# Designing an antibody Fv against a SurA N-terminal domain-containing protein

The target is a SurA N-terminal domain-containing protein from Propionibacteriaceae.

Target sequence: MSVRQSRRGALGRHLAAAGTVAVLLSGCANHPTDAAVVDGTTISESSLQTTVRAAARALGAAPTDINQRAVLASLVQGAVVDEVAQERGVDVDPRARESLINTEPQLQAFAADPEAAPLAEALADVALVQQQLGPEAFSEAFLAVPVTVNPRYGTWDPTSQEGLTGTGSLSVESYTTP

Starting Fv, numbered sequentially along each chain: VH: EVQLVESGGGLIQPGGSLRLSCAASGFTFSSYGMSWVRQAPGKGLEWVSVIGLLGSTAYADSVKGRFTISRDNSKNTLYLQMSSLRAEDTAVYYCARLDFDALDYWGQGTMVTVSS VL: DIQMTQSPFTLSASVGDRVTITCRASQSVSDYLNWYQQKPGKAPKLLIYAADTLYSGVPSRFSGSESGTDFTLTISSLQPEDFATYYCQQNNKLPLTFGQGTKVEIK

Every structure and binding effect described here is predicted by computation, not measured.

1. Q: Does alanine in place of heavy Gly33 damage binding? A: It does; predicted binding suffers. The glycine has no steady target contact, yet with alanine the complex cannot be modelled reliably. The contacts don't explain this, though the loop may need glycine's small size or flexibility. The starting design remains the reference, the best so far.

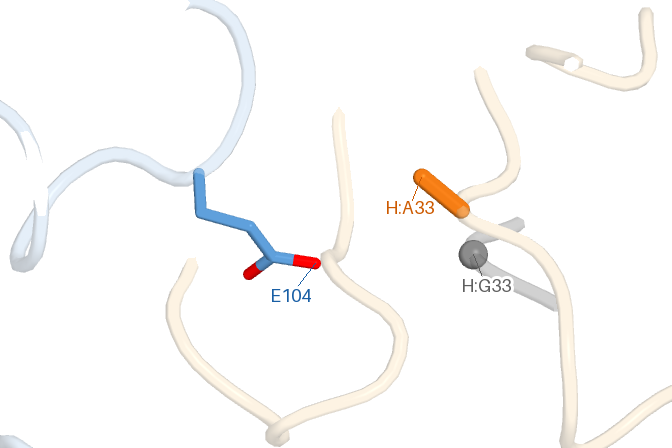
Alanine in place of heavy Gly33, with target Glu104; old side chains are gray, new ones orange and target residues blue. These views use one predicted model apiece and draw its polar contacts as dashes; a bond that most other predictions lack is treated as absent in the text.

2. Q: Is the effect of tyrosine in place of heavy Ser31 on affinity positive, negative or null? A: Positive, as predicted by computation. Either residue rests against target Gln131 and hydrogen-bonds to it through the backbone. The benefit may be indirect: heavy Leu54 gains contact with target Glu104 and heavy Ser56 with target Gln106, although light Leu94 leaves target Thr103. This becomes the reference.

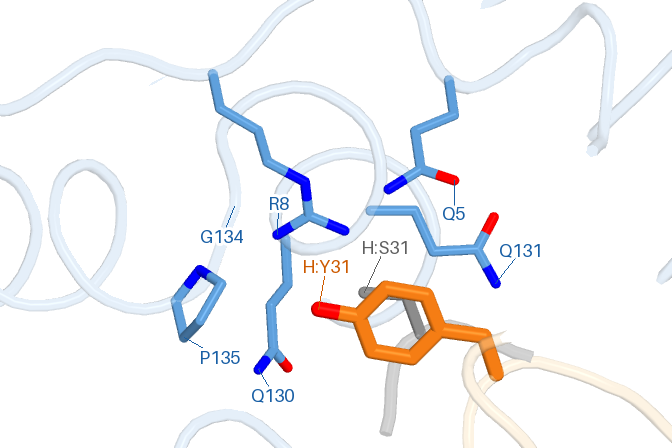
Tyrosine in place of heavy Ser31, with target Gln130, Gln131 and Pro135.

3. Q: Is a variant with alanine in place of heavy Tyr31 and methionine in place of heavy Tyr32 worth synthesizing for tighter binding? A: No, it is predicted to bind far worse. In the reference, heavy Tyr31 engages target Gln131 and heavy Tyr32 only grazes target Met1. Without both rings no dependable pose emerges, and neither substitution can be blamed alone. Both tyrosines stay.

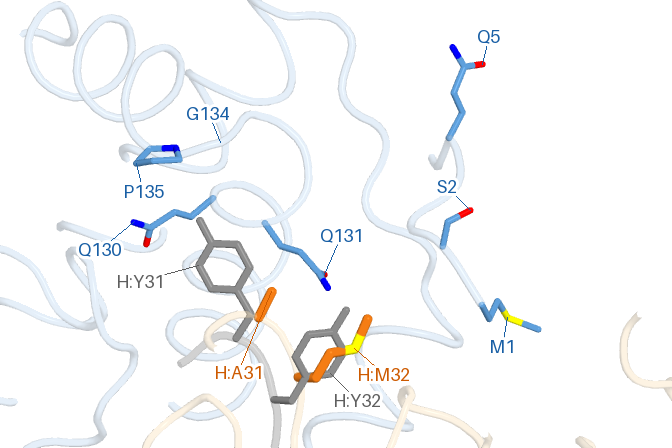
Alanine and methionine in place of heavy Tyr31 and Tyr32, with target Met1 and Gln131.

4. Q: Would methionine in place of light Tyr32, with valine in place of light Leu96, be an upgrade? A: No, a large predicted downgrade. Light Tyr32 lies against target Arg95, Glu98 and Ser99 and hydrogen-bonds to that glutamate, while light Leu96 just brushes target Thr103. The variant cannot be placed with confidence. Losing the tyrosine's contacts may contribute, but the substitutions are not separated. The reference stands.

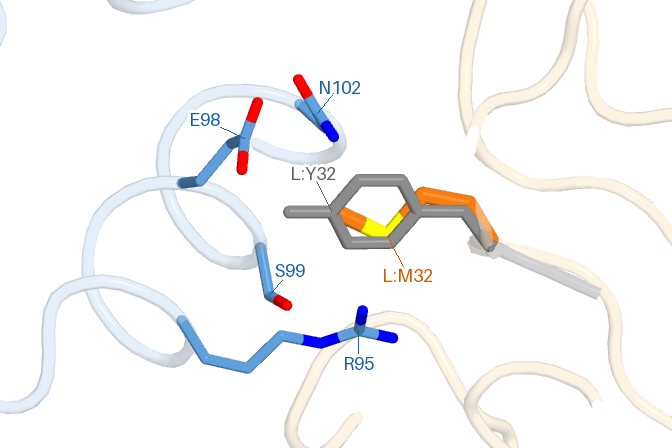
Methionine in place of light Tyr32, laid onto the earlier design's pose, with target Arg95, Glu98 and Ser99.

5. Q: Do leucine in place of heavy Phe100 and glutamate in place of heavy Asp101 damage binding? A: They don't; predicted binding improves. Leucine keeps the ring's contacts with target Leu100 and Leu128 and trades target Gln131 for Ala96. Glutamate keeps the salt bridge to target Arg95 and now packs against it, giving up aspartate's bonds to target Arg4 and Ser99. Either could supply the gain, and both enter the reference.

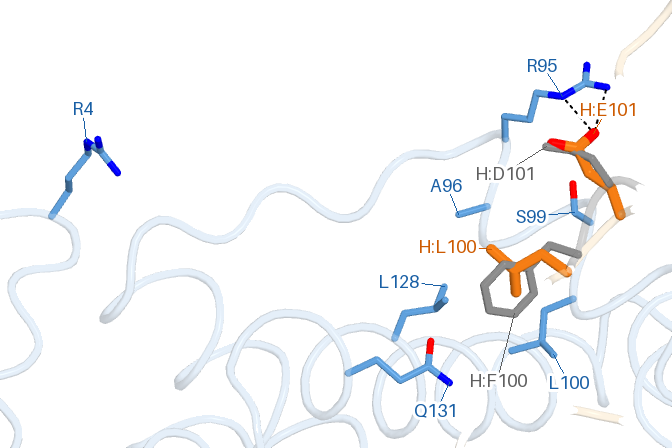
Leucine and glutamate in place of heavy Phe100 and Asp101, with target Arg95, Ala96, Leu100 and Leu128.

6. Q: Is the effect of tyrosine in place of heavy Leu53 positive, negative or null? A: Negative for computed affinity. Leucine touches target Leu100 and makes a backbone hydrogen bond to target Glu104. Tyrosine keeps these, reaches target Ala127 and bonds to the backbone of target Leu123, but the pose shifts. Accommodating the ring may cost more than the added contacts repay, so leucine stays.

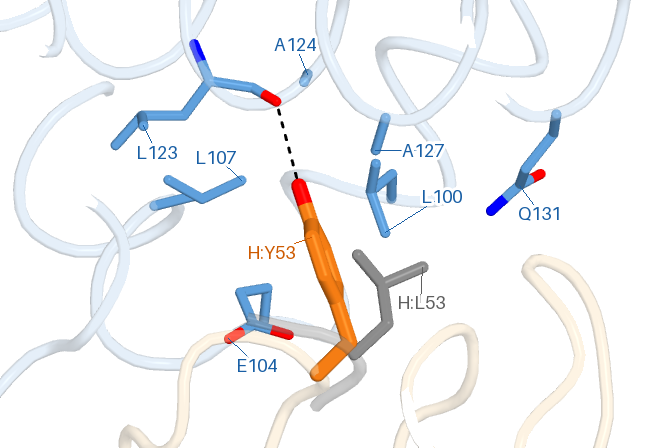
Tyrosine in place of heavy Leu53, with target Leu100, Glu104, Leu123 and Ala127.

7. Q: Is a variant with threonine in place of heavy Ser56 and valine in place of heavy Thr57 worth making? A: No, it is expected to bind worse. Heavy Thr56 keeps serine's contacts with target Glu104 and Pro105 but loses its packing and hydrogen bond with target Gln106, a plausible cost. Heavy position 57 hardly meets target Pro105 either way. Neither substitution is kept.

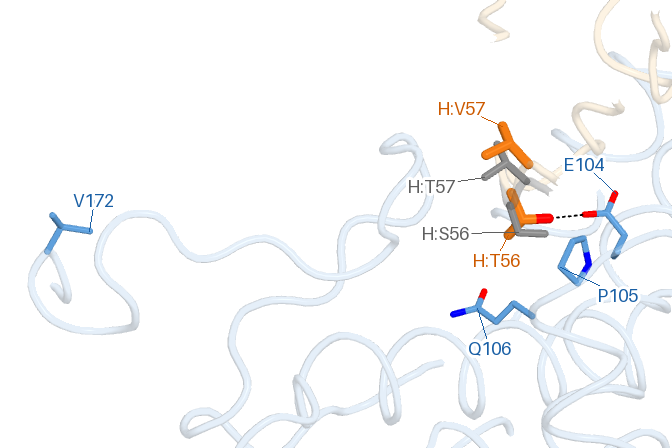
Threonine and valine in place of heavy Ser56 and Thr57, with target Glu104, Pro105 and Gln106.

8. Q: Suppose someone puts phenylalanine in place of heavy Leu53. Is that an upgrade? A: No, a predicted downgrade. Like tyrosine, it adds packing against target Glu104 and Ala127 and moves the pose. That points to the ring's bulk, more than tyrosine's hydroxyl, as the difficulty. The reference is unchanged.

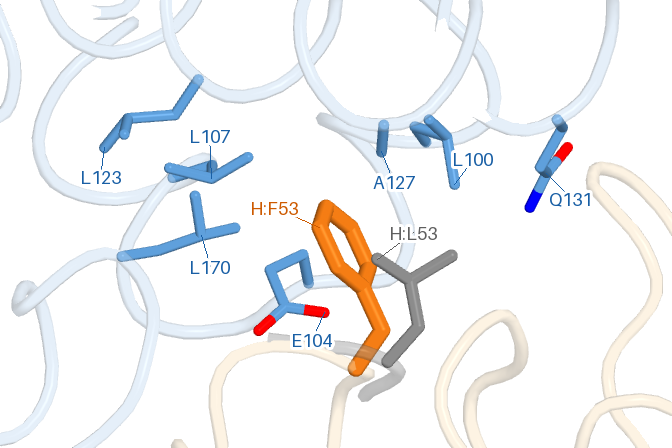
Phenylalanine in place of heavy Leu53, with target Leu100, Glu104 and Ala127.

9. Q: Does glutamine in place of light Asn91 harm binding? A: It doesn't; modelled binding improves. Asparagine only skims target Asn102 and Thr103, whereas glutamine settles against that threonine, probably thanks to its extra length. Light Tyr32 gains a hydrogen bond to target Ser99, as does the light Asn92 backbone to target Asn102, though heavy Leu100 leaves target Leu128. This becomes the reference.

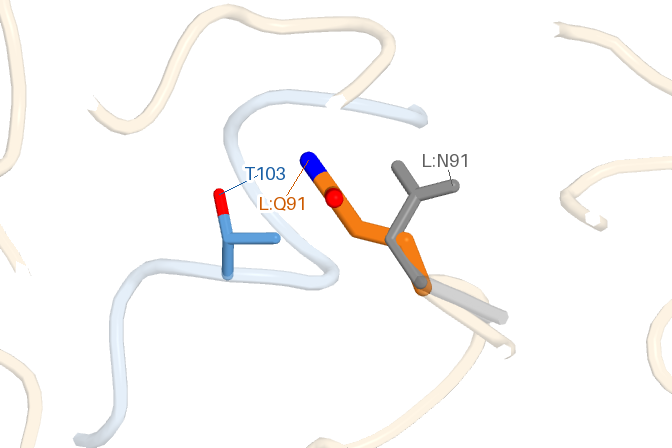
Glutamine in place of light Asn91, with target Thr103.

10. Q: Is the effect of lysine in place of both heavy Leu54 and light Tyr32 positive, negative or null? A: Strongly negative, by prediction. Heavy Leu54 sits against target Leu107 and Leu123, and light Tyr32 hydrogen-bonds to target Glu98 and Ser99. The variant finds no convincing pose. Burying a charge among leucines is a likely penalty, although neither lysine is tested alone. Both are dropped.

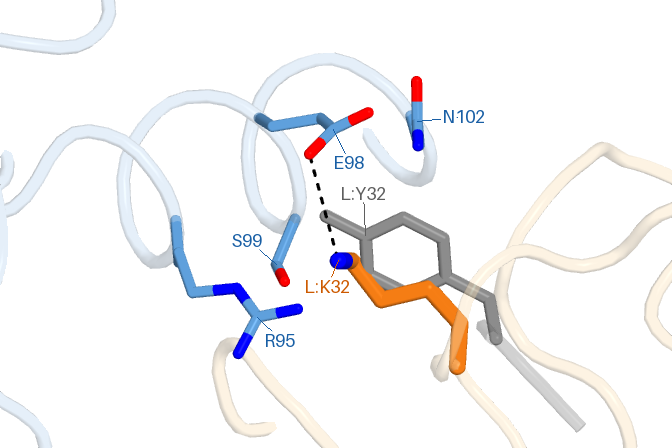
Lysine in place of light Tyr32, with target Arg95, Glu98 and Ser99.

11. Q: Is a variant with glutamate in place of light Asp31 and tryptophan in place of light Ala50 worth synthesizing? A: No, its predicted binding is far worse. Glutamate retains the salt bridge to target Arg95. Where alanine scarcely reaches the target, tryptophan covers target Asp93, Arg95 and Ala96 and bonds to target Ser99. However, heavy Val50, Leu53 and Leu54 each lose some packing, so bulk on one side may unseat the other. The reference stands.

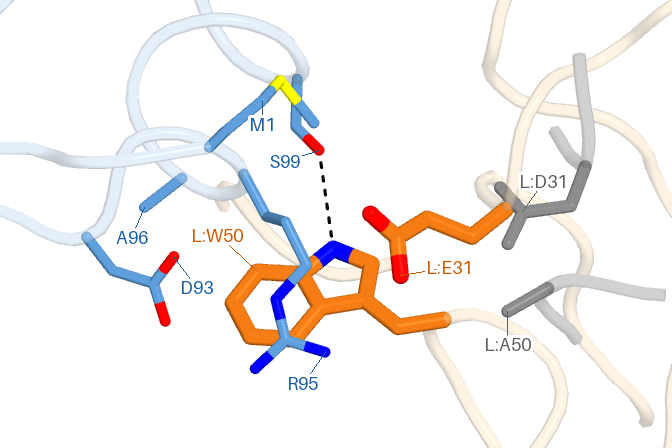
Glutamate and tryptophan in place of light Asp31 and Ala50, with target Asp93, Arg95, Ala96 and Ser99.

12. Q: Would threonine in place of both heavy Ser56 and heavy Glu101 be an upgrade? A: No, a large downgrade in computed binding. Heavy Thr56 again loses target Gln106, and heavy Thr101 makes no lasting contact where glutamate pairs with target Arg95. The lost salt bridge probably adds to the damage. Neither is carried forward.

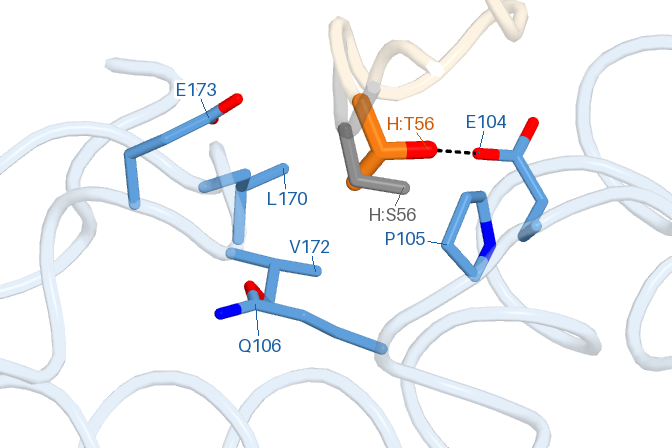
Threonine in place of heavy Ser56, with target Glu104, Pro105 and Gln106.

13. Q: Do asparagine in place of heavy Gly52 and isoleucine in place of heavy Leu54 damage binding? A: They do; predicted binding suffers. Glycine makes little contact, while asparagine bonds to the backbone of target Thr103. Isoleucine keeps target Leu123 but exchanges target Glu104 and Leu107 for Leu100. Heavy Leu53 also loses its backbone bond to target Glu104, suggesting that the pair disturbs the loop. The reference holds.

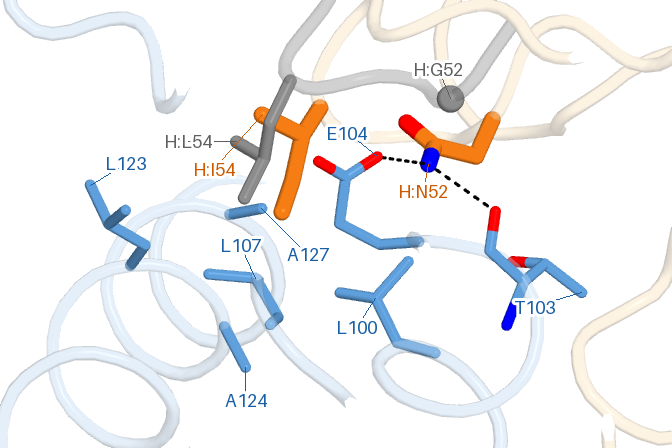
Asparagine and isoleucine in place of heavy Gly52 and Leu54, with target Thr103, Glu104, Leu107 and Leu123.

14. Q: Is the effect of threonine in place of heavy Ser56, on its own, positive, negative or null? A: Negative for predicted affinity. Once more, the packing against target Gln106 and the hydrogen bond to its backbone disappear. The extra methyl group seems to fit poorly, which may explain part of steps 7 and 12. Serine stays.

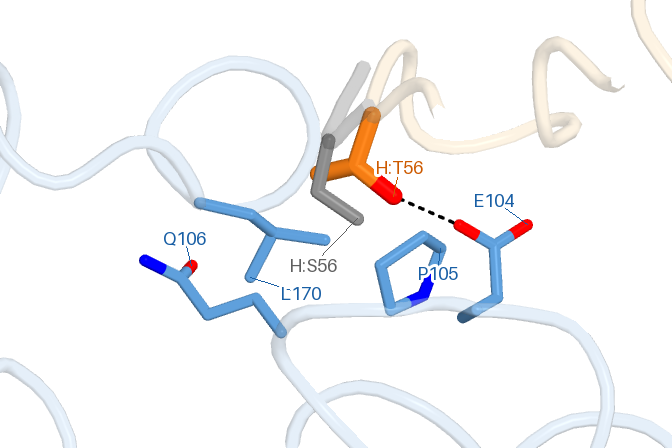
Threonine in place of heavy Ser56, with target Glu104, Pro105, Gln106 and Leu170.

15. Q: Is a variant with methionine in place of heavy Leu54 and arginine in place of light Tyr32 worth making? A: Yes, it is predicted to bind more tightly. Methionine loses target Glu104 but preserves the hydrophobic contact with target Leu107 and Leu123. Arginine keeps tyrosine's packing and its bond to target Ser99, and forms a salt bridge with target Glu98, which may offset the like charge of nearby target Arg95. Their contributions are not separated, and both join the reference.

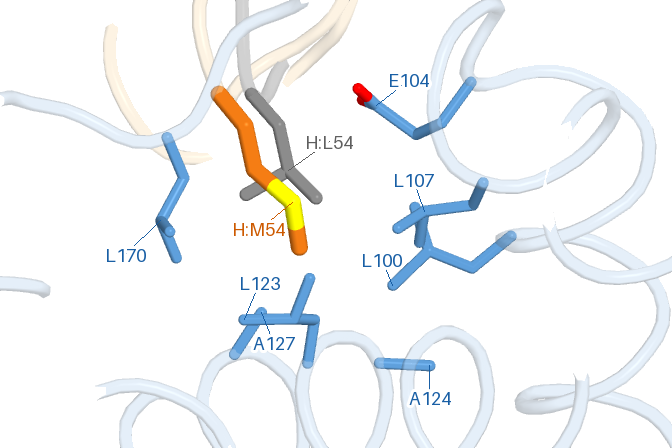
Methionine in place of heavy Leu54, with target Glu104, Leu107 and Leu123.

16. Q: Suppose someone puts serine in place of heavy Leu100. Is that an upgrade? A: No, a predicted downgrade. Leucine nestles against target Ala96, Ser99 and Leu100, while serine reaches only target Ser99. It is probably too small and polar to cover this helix face, and leucine stays.

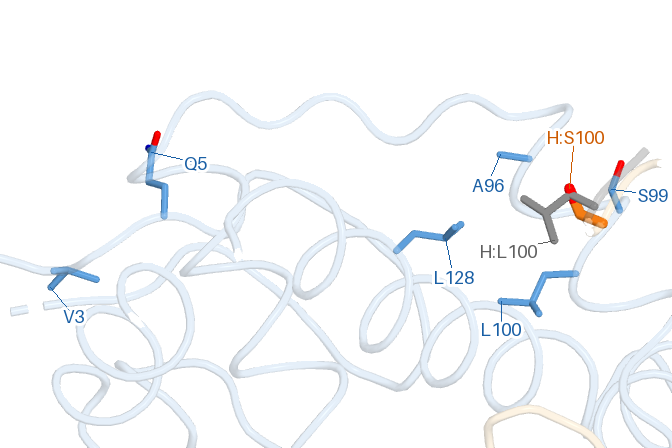
Serine in place of heavy Leu100, with target Ala96, Ser99 and Leu100.

The best design comes from step 15. It carries heavy Tyr31, Met54, Leu100 and Glu101 with light Arg32 and Gln91. Its interface is modelled with confidence, and it is predicted to bind far better than the start.

Final Fv: VH: EVQLVESGGGLIQPGGSLRLSCAASGFTFSYYGMSWVRQAPGKGLEWVSVIGLMGSTAYADSVKGRFTISRDNSKNTLYLQMSSLRAEDTAVYYCARLDLEALDYWGQGTMVTVSS VL: DIQMTQSPFTLSASVGDRVTITCRASQSVSDRLNWYQQKPGKAPKLLIYAADTLYSGVPSRFSGSESGTDFTLTISSLQPEDFATYYCQQQNKLPLTFGQGTKVEIK

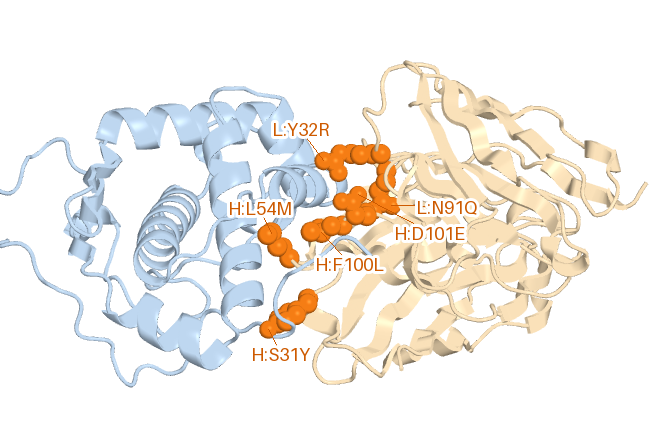
The final complex, with the target pale blue, the binder pale orange and side chains that differ from the start as orange spheres.

Along the target helix from Arg95 to Thr103, the predictions favor complementary charges and moderately sized packing groups. Acids at heavy 101 and light 31 pair with target Arg95, and arginine at light 32, tested only alongside heavy Met54, meets target Glu98. Leucine at heavy 100 covers the helix face, and glutamine at light 91 reaches target Thr103.

Elsewhere they favor tyrosine at heavy 31 beside target Gln131, leucine at heavy 53 against target Leu100, methionine or leucine at heavy 54 against target Leu107 and Leu123, and serine at heavy 56 beside target Gln106.

They disfavor alanine at heavy 33, aromatic rings at heavy 53, threonine at heavy 56 and serine at heavy 100. Paired substitutions also cast doubt on lysine at heavy 54, tryptophan at light 50 and removing the acid at heavy 101. Extra contacts from bulky side chains bring no predicted gain here when the rest of the interface is displaced.